Designing a minibinder for the saposin B-type domain of cyprosin

The target is the saposin B-type domain of cyprosin, from Cynara cardunculus. Its site is a largely hydrophobic surface of helices and loops, bordered by positively charged side chains.

Target sequence: VMSQQCKSLVDQYGKSMIEMLLSEEQPEKICSQMKLCSFDGSHDTSMIIESVVDKSKGKSSGLPMRCVPCARWVVWMQNQIRQNETEENIINYVDKLCERLPSP

Starting binder, 89 residues: PSIEELIRIQNRLAEELYELLNRKLAEGKISKEKFDAYDFLGVLYQVDHAPHVEAYKRESDPGKKERHREEAAEITENLRELIEEVRRQ

All structures and binding outcomes here are computed, and none has been measured.

The first variant combines N11Y and Q46E. Binder Asn11 hydrogen-bonds to the backbone of target Met65, and binder Gln46 rests against target Arg66. How would you characterise the outcome?

Result: Predicted binding is about unchanged, so the start remains the baseline. The new Glu46 forms a salt bridge with target Arg66, while Tyr11 lacks the backbone hydrogen bond. Gain and loss may cancel.

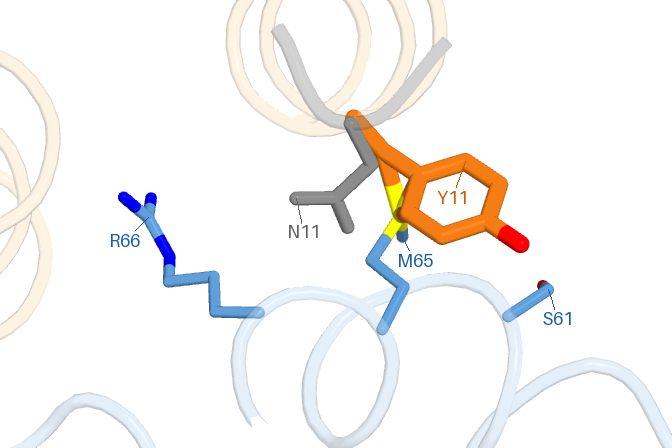
N11Y beside target Met65 and Arg66, with the old side chain gray, the new one orange and target residues blue. In every panel, a dashed line is a polar contact in that particular model; a bond that most other predictions lack is treated as absent in the text.

Next come Y18V, Y38F, L44I and Q46T. On the target, the binder's Tyr18 touches Arg72, its Tyr38 meets Leu101 and Pro102, its Leu44 meets Cys6, Leu9 and Met17, and its Gln46 meets Arg66. Should you expect binding to stay intact or change?

Result: It stays roughly intact in the prediction, and the baseline stands. Binder Ile44 keeps only target Leu9, and binder Phe38 only target Leu101. The binder shifts, however, and fresh contacts from its first helix may compensate.

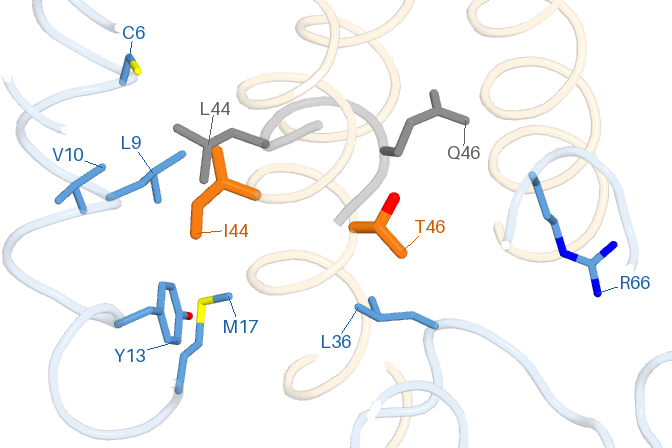
L44I and Q46T among target Cys6, Leu9, Met17, Leu36 and Arg66.

N11D changes the neighbour of target Met65, while V47I enlarges a second-helix residue touching target Tyr13 and Met17. True or false: this variant binds less tightly than the baseline?

Result: False; predicted binding is roughly equal, and neither edit is kept. Binder Asp11 trades the backbone hydrogen bond for a salt bridge with target Arg66, and binder Ile47 adds target Met34, apparently for little net benefit.

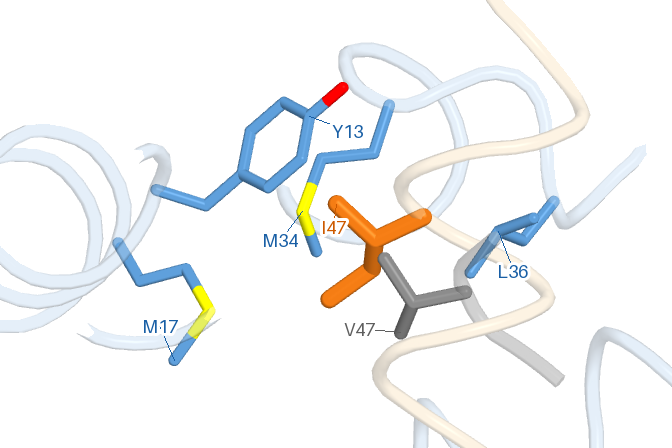
V47I with target Tyr13, Met17, Met34 and Leu36.

Now N11Y, beside target Met65, joins D36W, D39W and F40M. Binder Asp36 touches target Trp76, binder Asp39 pairs with target Arg72, and binder Phe40 sits among target Cys6, Val10, Trp73, Val94 and Leu97. Do these edits make the binder less effective?

Result: Yes, far less effective in the prediction, and they are dropped. No reliable bound arrangement emerges, so new contacts cannot be read. Two bulky tryptophans may crowd the interface, but no single edit can be blamed.

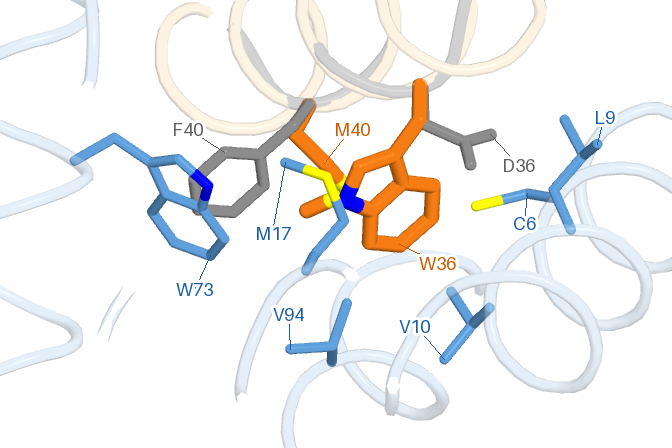
F40M and D36W near target Cys6, Trp73 and Val94, with the old binder laid onto the new pose.

Another variant brings together N11D, Q46E and V47I, where the old residues touch target Met65, Arg66, and Tyr13 with Met17, respectively. How would you describe the effect on binding?

Result: Modelled binding is essentially unchanged, and the start is still the baseline. Both new acids form salt bridges with target Arg66, and binder Ile47 again reaches target Met34. Such charge pairs may add little because water competes for them.

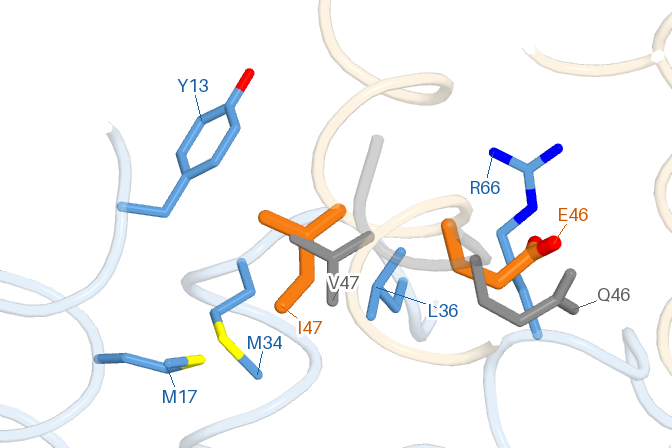
V47I and Q46E with target Tyr13, Met34, Leu36 and Arg66.

Y18A and F40L remove two aromatic rings. Binder Tyr18 lies against target Arg72, and binder Phe40 occupies the hydrophobic patch around target Trp73 and Val94. Would you expect binding to hold steady or change?

Result: It is predicted to change for the better, and both edits enter the baseline. Binder Ala18 touches target Met65, binder Leu40 meets target Cys6, Trp73 and Val94, and binder Asp36 gains a salt bridge with target Arg72. Smaller side chains may let the helices settle more comfortably, though either edit could be responsible.

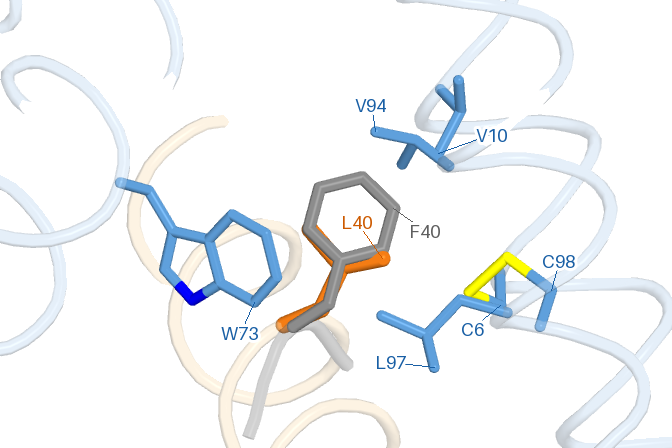
F40L among target Cys6, Trp73, Val94 and Leu97.

Consider N22I, D39W, E54A and N78T. Binder Asp39 pairs with target Arg72 and hydrogen-bonds to target Trp73, and binder Glu54 touches target Lys35. The two asparagines only graze the target. True or false: binding becomes weaker?

Result: True, it is predicted to weaken, so the baseline stays. Binder Trp39 lies against target Pro69, Arg72 and Trp73 and gains a backbone hydrogen bond, but the salt bridge is gone. That loss is a plausible cause, as is the fading contact with target Lys35.

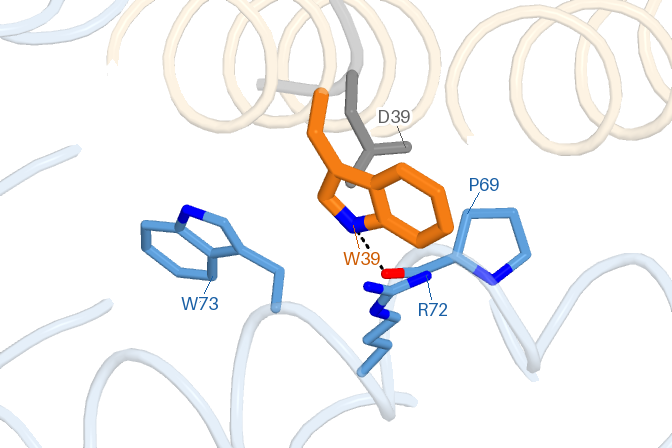
D39W beside target Pro69, Arg72 and Trp73.

A37Y and A50H enlarge two second-helix alanines. Binder Ala37 faces target Leu97 and Leu101, and binder Ala50 faces target Lys35. Does the pair render the binder less effective?

Result: Yes, computed binding is far poorer, and the pair is discarded. The binder's placement is too uncertain to assign contacts. One or both positions probably lack room for a ring.

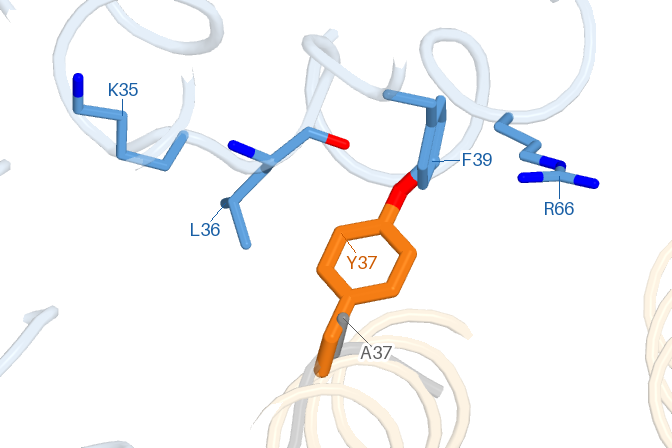
A37Y with target Lys35, Leu36, Phe39 and Arg66, the old binder overlaid on the new pose.

Take A18R, V47W and E85L. Binder Ala18 touches target Met65, binder Val47 meets target Tyr13, Met34 and Leu36, and binder Glu85, in the third helix, meets target Met2 and Pro102. What happens to binding?

Result: Predicted binding is impaired, and nothing is carried forward. Binder Arg18 makes new contacts but approaches the like charge of target Arg72. Binder Trp47 reaches target Met17 and Cys70 but leaves Tyr13, while binder Leu85 keeps the same partners. Repulsion or excess bulk could explain the decline.

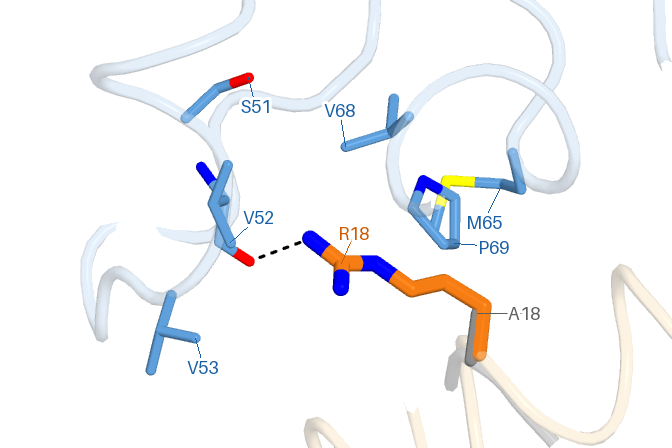
A18R near target Val52, Met65, Val68 and Pro69.

E15D shortens a first-helix acid that touches target Met65 and pairs with target Arg66. With it, A37I enlarges the alanine facing target Leu97 and Leu101. Should binding stay as it is, or change?

Result: The prediction is a change for the worse, leaving the baseline in place. Binder Asp15 keeps the salt bridge and adds backbone hydrogen bonds, and binder Ile37 adds target Arg100. However, binder Asp36 loses its pairing with target Arg72, perhaps because the branched isoleucine next door displaces it.

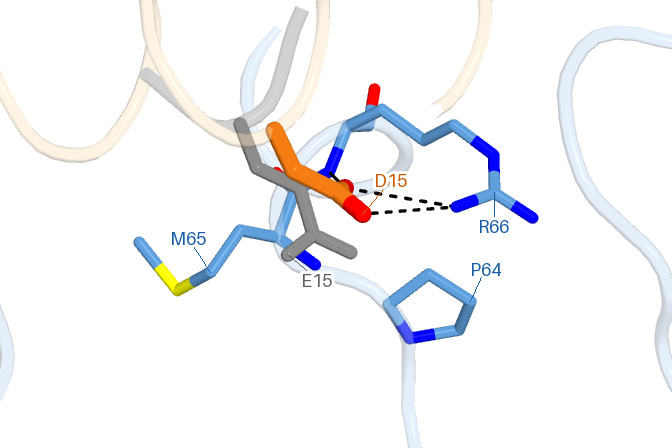
E15D beside target Pro64, Met65 and Arg66.

A18Y and L40F restore the starting rings, at positions now touching target Met65 and the Val94 patch. They come with D39L, at the partner of target Arg72, and L82V, beside target Met2. True or false: this variant binds less tightly?

Result: True, modelled binding is weaker, and the variant is set aside. Binder Leu39 touches target Trp73 and Trp76, and binder positions 36 and 39 both lose their salt bridges to target Arg72. Those losses, or the returning bulk, may be the cause.

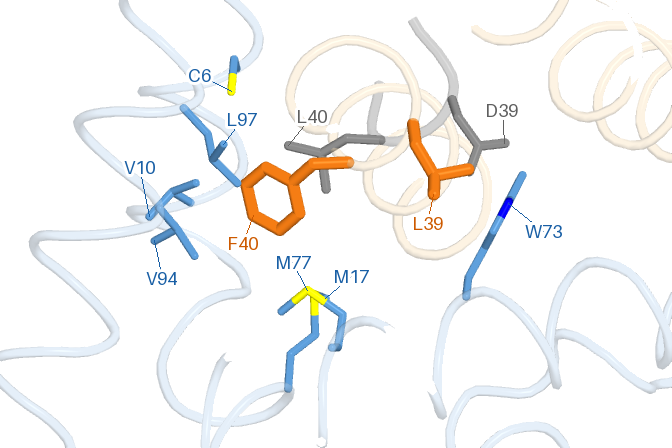
L40F and D39L among target Cys6, Trp73, Met77 and Val94.

Now try L40V, D48V and E54D. Binder Leu40 touches target Cys6, Trp73 and Val94, binder Asp48 hydrogen-bonds to target Tyr13, and binder Glu54 meets target Lys35. Is the resulting binder less effective?

Result: Yes, it is predicted to be less effective, so the baseline holds. Binder Val40 no longer reaches target Cys6, and binder Val48 cannot make the hydrogen bond. These losses seem to outweigh a new salt bridge between binder Asp54 and target Lys35.

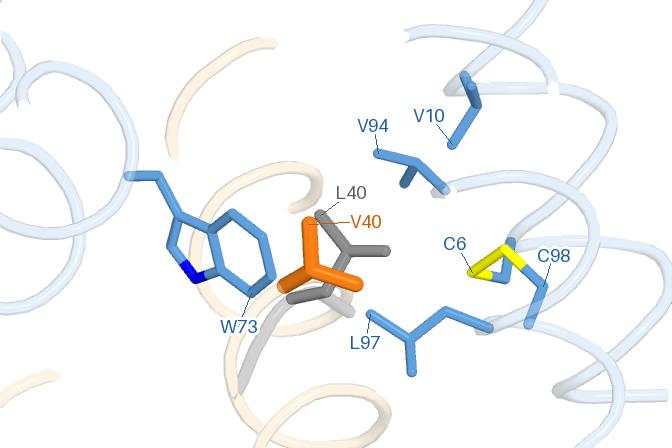
L40V with target Cys6, Trp73 and Val94.

E15D appears again, with N22E and V43F. Binder Glu15 pairs with target Arg66, binder Asn22 just brushes target Met65, and binder Val43 touches target Pro69, Cys70 and Trp73. How would you characterise this outcome?

Result: Predicted binding improves, and all three edits join the baseline. Binder Phe43 keeps the valine's partners and extends to target Met17, Met34 and Leu36, probably filling spare hydrophobic space. Binder Glu22 pairs with target Arg72, and binder Asp15 holds target Arg66. Since E15D also appeared in a poorer variant, its own contribution is unclear.

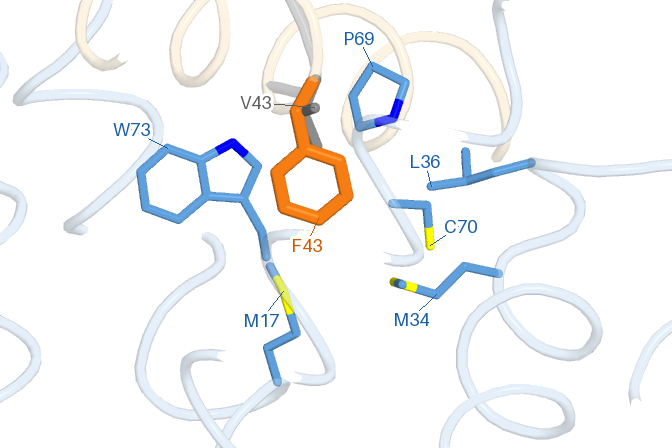
V43F among target Met17, Met34, Leu36, Pro69, Cys70 and Trp73.

Consider E19A, K34D, P51H and L79Q. Binder Glu19 touches target Met65, binder Pro51 skims target Tyr13, and binder Lys34 and Leu79 have no lasting target contact. Should you expect the same binding, or a change?

Result: A slight change for the better is predicted, and the edits are kept. Binder Asp34 forms a salt bridge with target Arg100, and binder His51 rests on target Tyr13, either of which may help. Binder Ala19 hardly reaches the target, and Gln79 still makes no stable contact.

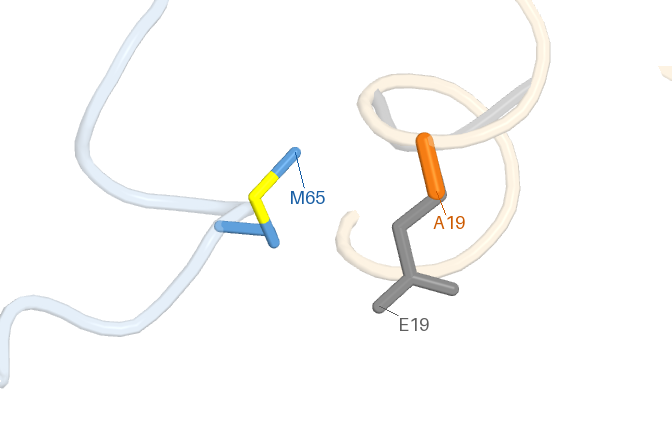
E19A beside target Met65.

This last variant is the best overall, with far better predicted binding than the start. It carries E15D, Y18A, E19A, N22E, K34D, F40L, V43F, P51H and L79Q.

Final sequence: PSIEELIRIQNRLADELAALLERKLAEGKISKEDFDAYDLLGFLYQVDHAHHVEAYKRESDPGKKERHREEAAEITENQRELIEEVRRQ

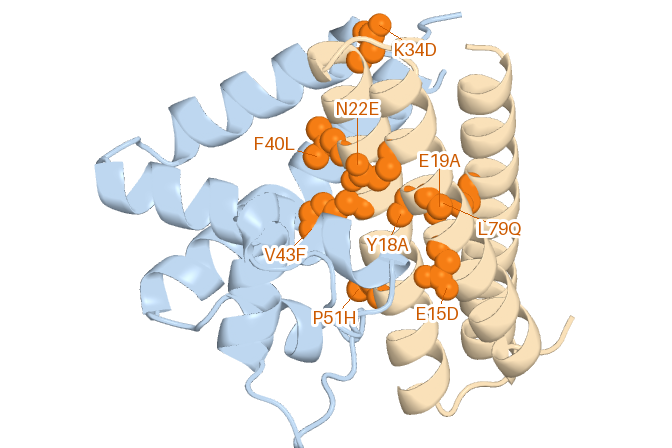
The final complex, with the target pale blue, the binder pale orange and side chains that differ from the start as orange spheres.

Against this target, the predictions favor a binder whose second helix carries a fitted hydrophobic face: leucine at 40 against target Trp73 and Val94, phenylalanine at 43 reaching target Met17 and Met34, and the binder's Leu41, Leu44 and Val47 alongside. Around that face they favor acids, with binder position 15 meeting target Arg66, positions 22 and 39 meeting target Arg72, position 34 meeting target Arg100, and position 48 hydrogen-bonding to target Tyr13. Alanine appears to suit binder positions 18 and 37.

Because edits came in groups, these preferences are inferences. On that footing, the predictions argue against bulk at binder position 37, a hydrophobic replacement for Asp39, shrinking Leu40 to valine, and a positive charge at 18 beside target Arg72.